Target, a bacterial acyl carrier protein: MSVEDKVKKIIAEKLGVEIDKVVPEASFVDDLGADSLDLVELIMSMEEEFETDISDEVAEKLLTVKDVIDYINSH

Starting antibody Fv: VH: QVQLVQSGAEVKKPGASVKVSCKASGYTFTKYPIHWVRQAPGQGLEWMGYIAHYPHLNEYNQKFKDRVTMTRDTSTSTVYMELSSLRSEDTAVYYCARYSDKESSIDYWGQGTLVTVSS VL: DVVMTQSPLSLPVTLGQPASISCRSSQSLVGRTGNTLLHWFQQRPGQSPRRLIYKVSNRASGVPDRFSGSGSGTDFTLKISRVEAEDVGVYYCSQTVSSRPTFGGGTKVEIK

Here is the predicted structure of the unmutated complex.
Amino acid sequence: MSVEDKVKKIIAEKLGVEIDKVVPEASFVDDLGADSLDLVELIMSMEEEFETDISDEVAEKLLTVKDVIDYINSH
Amino acid sequence: QVQLVQSGAEVKKPGASVKVSCKASGYTFTKYPIHWVRQAPGQGLEWMGYIAHYPHLNEYNQKFKDRVTMTRDTSTSTVYMELSSLRSEDTAVYYCARYSDKESSIDYWGQGTLVTVSS
Amino acid sequence: DVVMTQSPLSLPVTLGQPASISCRSSQSLVGRTGNTLLHWFQQRPGQSPRRLIYKVSNRASGVPDRFSGSGSGTDFTLKISRVEAEDVGVYYCSQTVSSRPTFGGGTKVEIK
């Protein structure tokens, strides 16, 4: 399973949305309906799955599905 | 064994500020948000806000938004709640409480800190 | 905000008899993943709250099996099958469907 597939699956599961709505340009807040605690839990799930540490500064910039995919691919 | 140990009771005058600490132990501090909940004498539980590892995602109850600040010190595994411009209505026991996303629930509470605001 | 309404406010019970506490929410507590996010806390006199039940019916670690939770939709119940002296205290329901948890007003259980 690719990084992109894993990221999309986690997002769909955590936010309770259909996988086909988890497109790269989708905004977590505006398009997928996330609140602040959803985002905390989502970022923590990404850290756990990909065994990485996401800093405060990086976390502030993770606004879309693509932002997360790009971060995971470049770490 | 998860523990949340809070600072001791405080007596304040109206208009002052109070800063309550909550030291966590027995778990990975950065993986659990901490909620702050207060309880006025003889009353129920009132949520004040939470602090997470990512400061931009912290959230405060609008009732307290202009007067409450929550901070953390990862090196000491401690969270702080500061409430300013105290009024007599702020007399309460203040609790820190750990949130677990696995159970989507508060799972452990601190022992509470009594803050008394009197003239 | 999700309003949580408990009844009764005060519940005097004879030792060894059952107790039942009702909690109603102003909206569905089904979260994004299909779980129902209704929880119960116990606060013994002079103590901080402790978790009893999470997600309607799951007992927290160390909670005796005389405590059970049930319900669905917006109506939930906490039962104590045989009340013991240490069960005196105030019981709160709570929801975590959103980032802002809310609590019921509490039910005071007393031995009569």

The site is mostly helical, with a hydrophobic patch (Leu37, Leu39, Val40, Ile43, Met44, Ala59) among acidic residues, including Asp35, Asp38, Glu41, Glu47, Asp53 and Asp56. Binder residues carry HC or LC for heavy or light chain, target residues have no prefix, and numbering is sequential along each chain. All structures and binding outcomes here are computed rather than measured.

Trial 1 pairs HC Tyr54Asn in CDR-H2 with HC Asp101Leu in CDR-H3. The tyrosine rests on Ile43 and Ala59 and hydrogen-bonds to Glu47, while the aspartate touches Glu41 and forms a salt bridge with Lys14. With both applied, predicted binding is reduced. The asparagine only grazes the target, and the leucine lies against Glu41 and Met44. Losing the aromatic ring is a plausible cause, though the two effects cannot be separated.

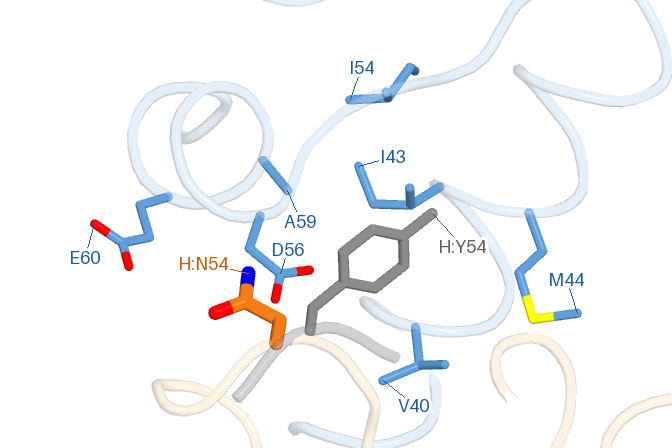
HC Tyr54Asn near Ile43, Asp56, Ala59 and Glu60, with the old side chain gray, the new one orange and target residues blue. Only one of the repeated predictions is pictured each time, with dashes for its possible hydrogen bonds; some don't hold up in repeat predictions, and the text doesn't count them.

Trial 2 makes HC Tyr50Pro and HC Pro55Leu in CDR-H2. The tyrosine packs against Leu37 and hydrogen-bonds to its backbone and to Ser36; the original proline touches Asp56. The modelled outcome for target engagement is a large loss. No reliable pose emerges, but removing the tyrosine and relocating a proline could cost both contacts and loop shape.

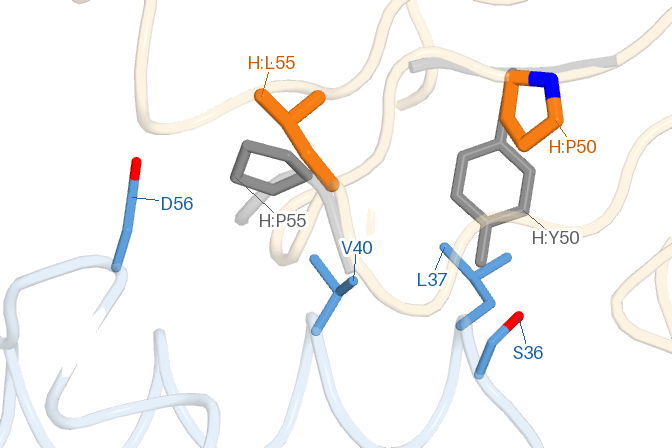
HC Tyr50Pro and HC Pro55Leu overlaid on the parent's pose, with Ser36, Leu37, Val40 and Asp56.

Trial 3 tests HC Ala52Pro, where the alanine sits against Val40. Once it is in the sequence, affinity is expected to be lower. The proline still meets Val40, and HC Asp101 loses its salt bridge to Lys14. These contacts give no clear explanation; proline may constrain the loop unfavorably.

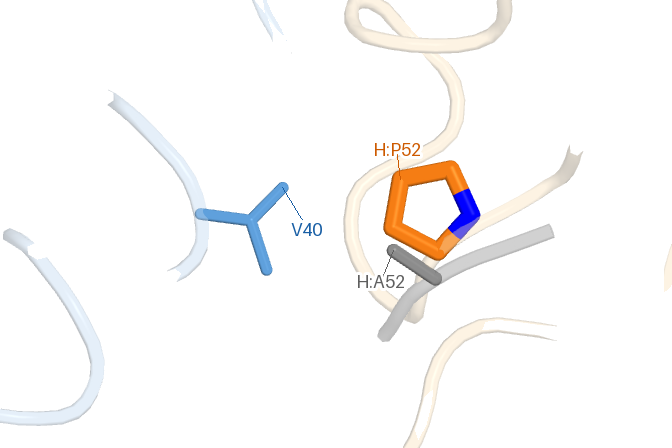
HC Ala52Pro beside Val40.

Trial 4 combines HC Tyr50Trp, at the Ser36 and Leu37 contact, with LC Arg32Ile in CDR-L1. The arginine forms a salt bridge with Asp38, leans on Leu15 and hydrogen-bonds to the backbones of Leu15 and Gly33. The prediction: a far poorer binder than the parent sequence, which is still the starting design. Its placement is uncertain. Isoleucine cannot replace the arginine's polar bonds, and tryptophan may fit badly where tyrosine sat.

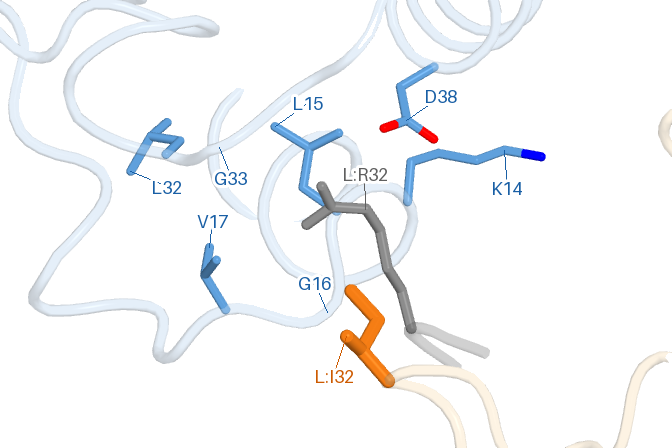
LC Arg32Ile overlaid on the parent's pose, near Leu15, Gly33 and Asp38.

Trial 5 makes HC Tyr54Trp and LC Thr33Gln. The tyrosine contacts Ile43, Glu47 and Ala59, while the threonine brushes Glu13 and Lys14. In this binder, the pair greatly boosts predicted binding, and both mutations enter the parent sequence. The tryptophan spreads across Val40, Ile43, Met44, Glu47 and Ala59 and hydrogen-bonds to the Ile54 backbone. The glutamine stays peripheral, so the broad indole ring is the likelier contributor, although it is not tested alone. The gain comes despite HC Asp101 losing its Lys14 salt bridge and HC Leu57 leaving Ser36.

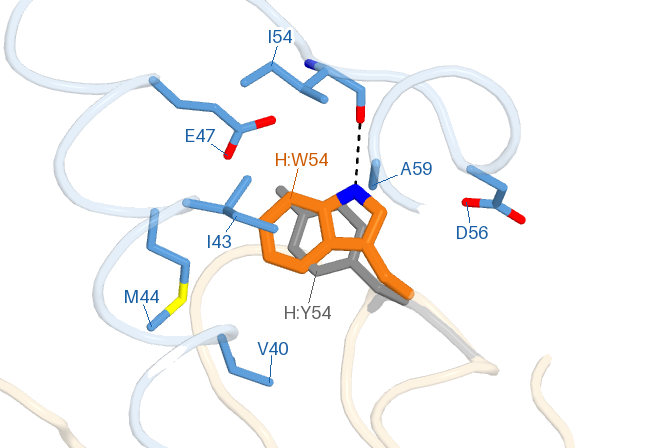
HC Tyr54Trp among Val40, Ile43, Met44, Glu47, Ile54 and Ala59.

Trial 6 introduces HC Tyr50Arg and HC Leu57Ile. The tyrosine holds Ser36 and Leu37, and the leucine covers Leu39 and Val40. Per the model, the pair probably lowers affinity sharply. There is no dependable structure to inspect, but a flexible, charged arginine may be a poor substitute for a ring against Leu37.

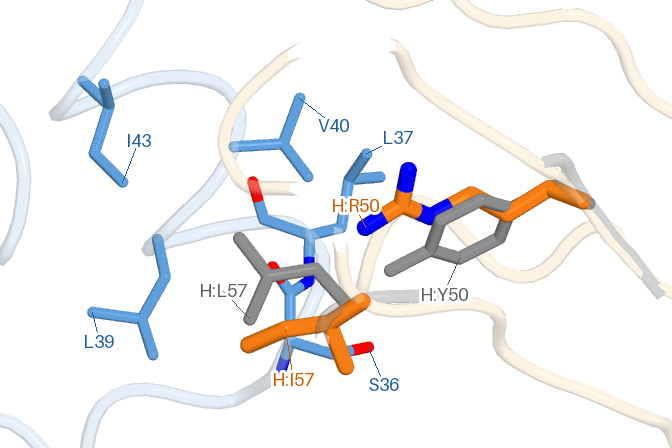
HC Tyr50Arg and HC Leu57Ile overlaid on the parent's pose, with Ser36, Leu37, Leu39 and Val40.

Trial 7 makes HC Trp54Ser and LC Gln33Asn, replacing the indole on the hydrophobic patch and the glutamine that skims Glu13 and Lys14. With these applied, modelled binding is greatly reduced. The pose is unresolved; serine is presumably too small and polar to cover the surface around Ile43.

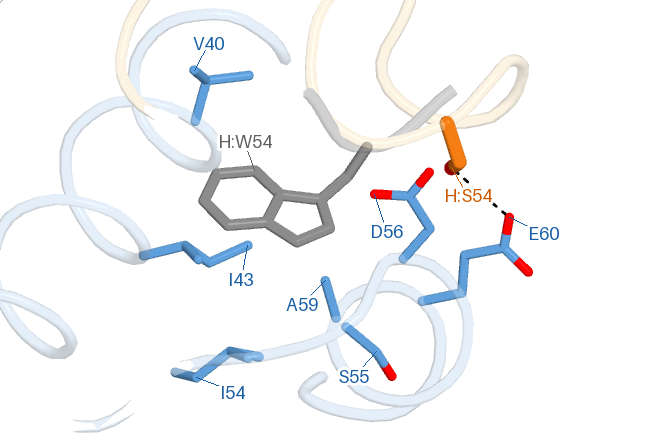
HC Trp54Ser with Val40, Ile43, Ile54 and Ala59.

Trial 8 pairs HC Pro33Ser in CDR-H1 with LC Ser99Pro in CDR-L3. The original proline lightly touches Leu37 and Val40, and the original serine rests on Leu37. The computed outcome for engagement is a large loss. No trustworthy complex is available to explain it, though removing or adding a proline could reshape either loop.

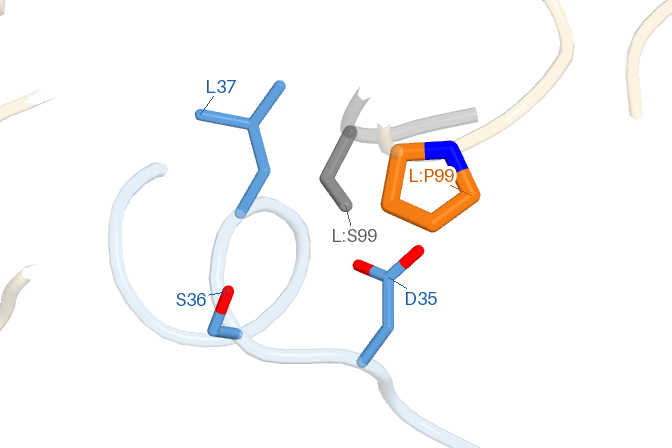
LC Ser99Pro overlaid on the parent's pose, beside Asp35, Ser36 and Leu37.

Trial 9 makes HC Pro55Ile and HC Leu57Met. The proline meets Asp56, and the leucine meets Leu39 and Val40. Once both are in, affinity is predicted to be much lower. Yet the isoleucine's backbone hydrogen-bonds to Asp56, and the methionine keeps the leucine's partners while adding Ile43. The contacts do not account for the loss; the proline may help hold CDR-H2 in shape.

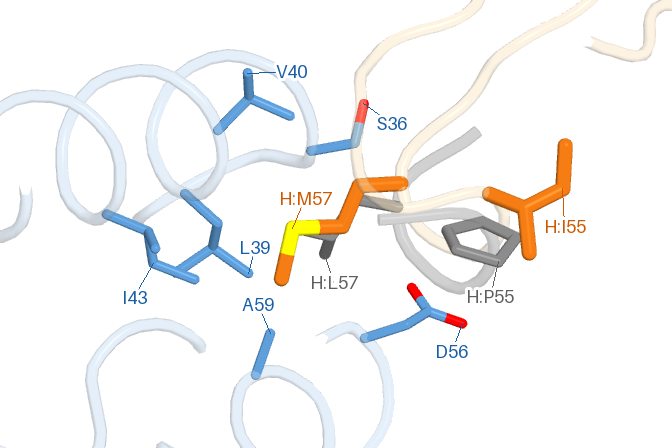
HC Leu57Met and HC Pro55Ile with Leu39, Val40, Ile43 and Asp56.

Trial 10 combines HC Asp101Leu with LC Ser99Glu. The aspartate now lies against Glu41 and Met44, and the serine against Leu37. The prediction: a better binder than the parent sequence, so both are carried forward. The leucine contacts Leu37, Glu41 and Met44. The glutamate touches Asp35 and Leu37 and hydrogen-bonds to the backbones of Ser36 and Leu37, which may offset its like charge beside Asp35. Elsewhere, LC Gln33 gains a hydrogen bond to the Lys14 backbone, while those from HC Tyr50 to Ser36 and HC Tyr99 to Glu41 disappear. Exchanging an acid near Glu41 for a hydrophobic group plausibly helps, and suggests that HC Tyr54Asn was the liability in trial 1, but neither mutation here is isolated.

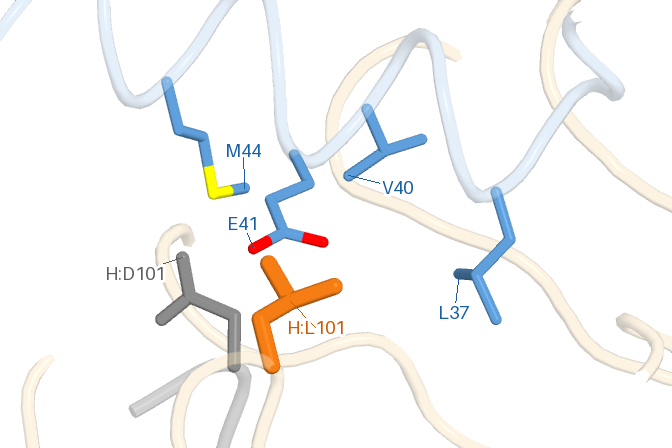
HC Asp101Leu with Leu37, Val40, Glu41 and Met44.

Trial 11 makes HC Tyr50Asn and HC Trp54Met. The tyrosine holds Leu37, and the tryptophan spans the patch around Ile43 and Met44. In this binder, the pair strongly reduces computed binding. The asparagine hardly reaches Ser36 and Leu37, and the methionine touches Leu39, Val40 and Ala59 without bonding to Ile54. Neighboring CDR-H2 contacts also fall away, although HC Lys31 picks up Met44 and Glu47. Smaller side chains seem unable to replace the two rings.

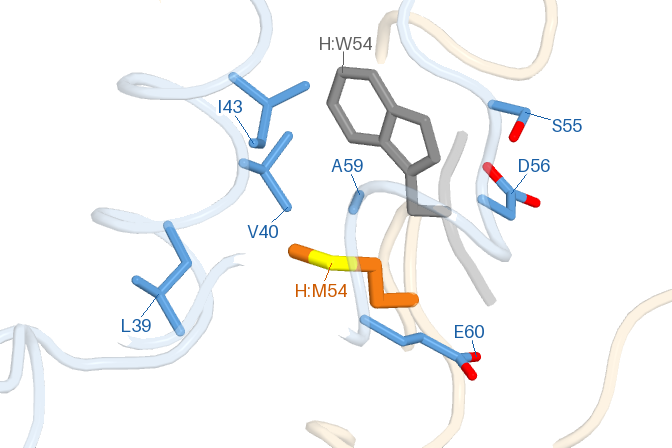
HC Trp54Met with Leu39, Val40, Ile43 and Ala59.

Trial 12 tests HC His53Lys in CDR-H2, where the histidine makes only glancing contact with Met44 and Asp56. Per the model, it probably boosts affinity, and it joins the parent sequence. The lysine lies along Met44 and forms salt bridges with Glu47 and Asp53. It appears to suit this boundary, offering a hydrocarbon stem to the methionine and a positive tip to the acids.

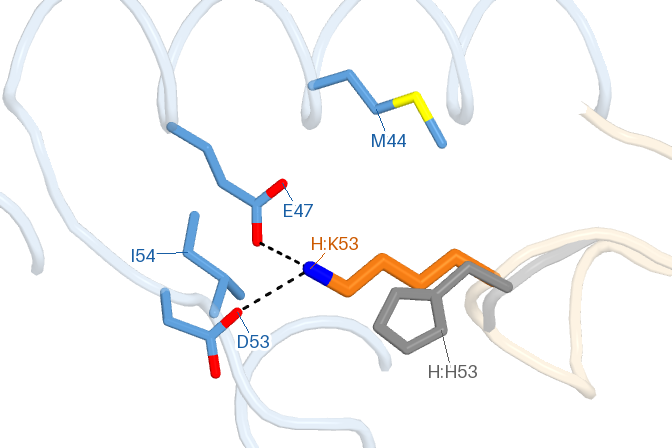
HC His53Lys with Met44, Glu47, Asp53 and Ile54.

Trial 13 makes LC Ser98Arg at a CDR-L3 position with no persistent target contact. With it applied, predicted binding is roughly maintained, and the parent sequence stays as it is. The arginine merely brushes Asp35, probably too loosely for its charge to matter.

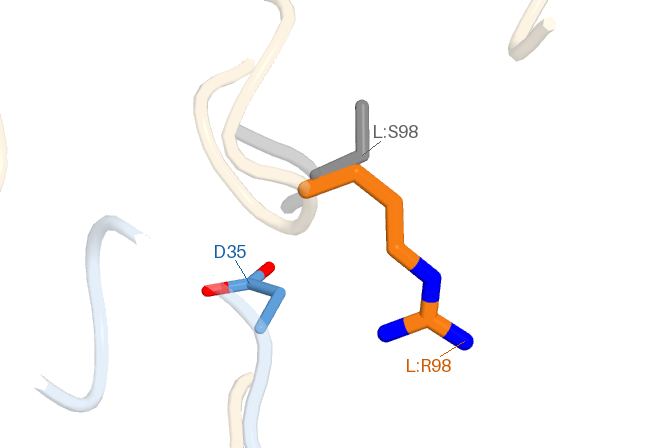
LC Ser98Arg near Asp35.

Trial 14 pairs HC Thr30Ser with HC Glu59Lys. The threonine grazes Met44, and the glutamate touches and hydrogen-bonds to Ser36. The modelled outcome for engagement is essentially no change, and neither is kept. The serine still grazes Met44, while the lysine gives up the Ser36 bond, suggesting that this bond is dispensable or that a more favorable charge compensates.

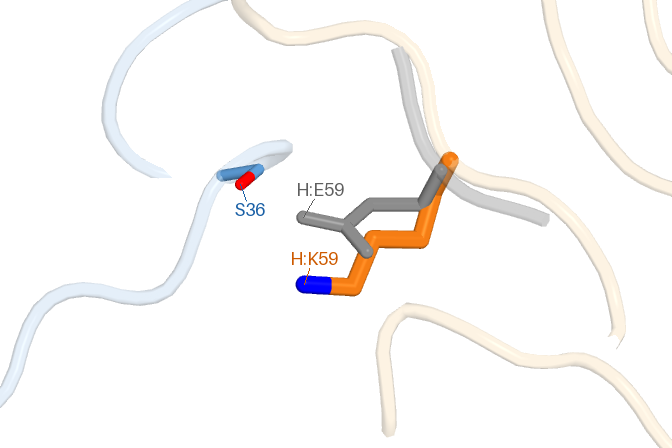
HC Glu59Lys beside Ser36.

Trial 15 makes HC Ala52Pro and HC Leu101Ser. The alanine sits on Val40, and the leucine on Leu37, Glu41 and Met44. Once both are in, expected affinity is much lower. The proline retains Val40, but the serine has no lasting contact, HC Lys53 slips off Met44, and HC and LC contacts both suffer, with LC Arg32 and LC Gln33 losing hydrogen bonds. This proline was unfavorable alone in trial 3, and lost leucine packing may add to the cost.

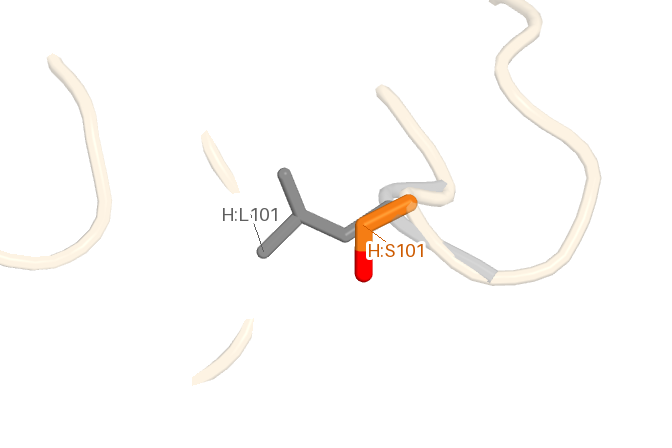
HC Leu101Ser, with the parent binder overlaid on the new pose and no target residue close enough to draw.

Trial 16 makes HC Tyr99Met and HC Leu101Lys in CDR-H3. Both original residues touch Leu37, and the leucine also meets Glu41 and Met44. The prediction: a far poorer binder than the parent sequence. Neither new side chain settles against the target, and HC Lys53 again loses Met44. Lost hydrophobic packing is the likely cause, with the new lysine finding no steady partner in Glu41.

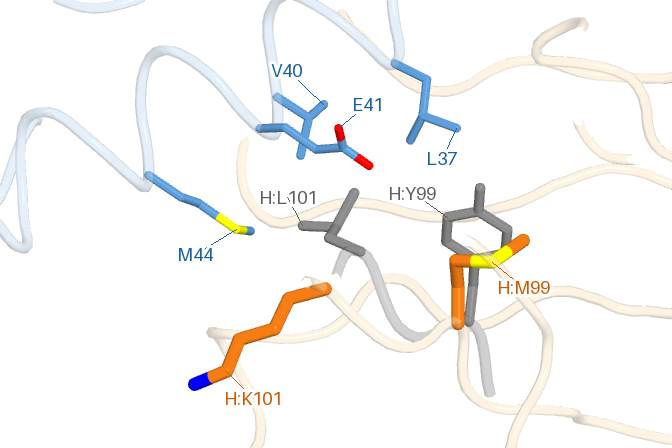
HC Leu101Lys and HC Tyr99Met with Leu37, Val40, Glu41 and Met44.

The best design overall is the one from trial 12: VH: QVQLVQSGAEVKKPGASVKVSCKASGYTFTKYPIHWVRQAPGQGLEWMGYIAKWPHLNEYNQKFKDRVTMTRDTSTSTVYMELSSLRSEDTAVYYCARYSLKESSIDYWGQGTLVTVSS VL: DVVMTQSPLSLPVTLGQPASISCRSSQSLVGRQGNTLLHWFQQRPGQSPRRLIYKVSNRASGVPDRFSGSGSGTDFTLKISRVEAEDVGVYYCSQTVSERPTFGGGTKVEIK

It carries HC His53Lys, HC Tyr54Trp, HC Asp101Leu, LC Thr33Gln and LC Ser99Glu. It is predicted to bind far better than the starting design, with a confidently modelled interface.

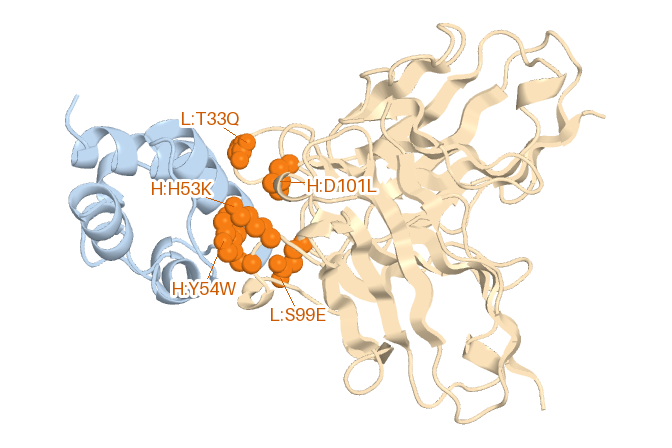
The whole final complex, with the target pale blue, the binder pale orange and side chains that differ from the start as orange spheres.

The predictions favor a binder that covers this target's hydrophobic patch and meets the surrounding acids with well-placed positive charges. Coverage comes from HC Trp54 across Val40, Ile43, Met44 and Ala59, from HC Tyr50, HC Tyr99 and HC Leu101 around Leu37, and from HC Ala52 and HC Leu57 at Val40. HC Lys53 pairs with Glu47 and Asp53, the only gain traced to a single mutation, while LC Arg32 pairs with Asp38 and LC Glu99 bonds to the backbone at Ser36 and Leu37.

The predictions disfavor smaller side chains at HC 54, replacing HC Tyr50 or LC Arg32, serine or lysine at HC 101, and adding or removing prolines in the contact loops, though most of this evidence comes from paired mutations. Positive charge alone brings no evident gain: it appears to help where the side chain reaches an acid and forms a steady salt bridge.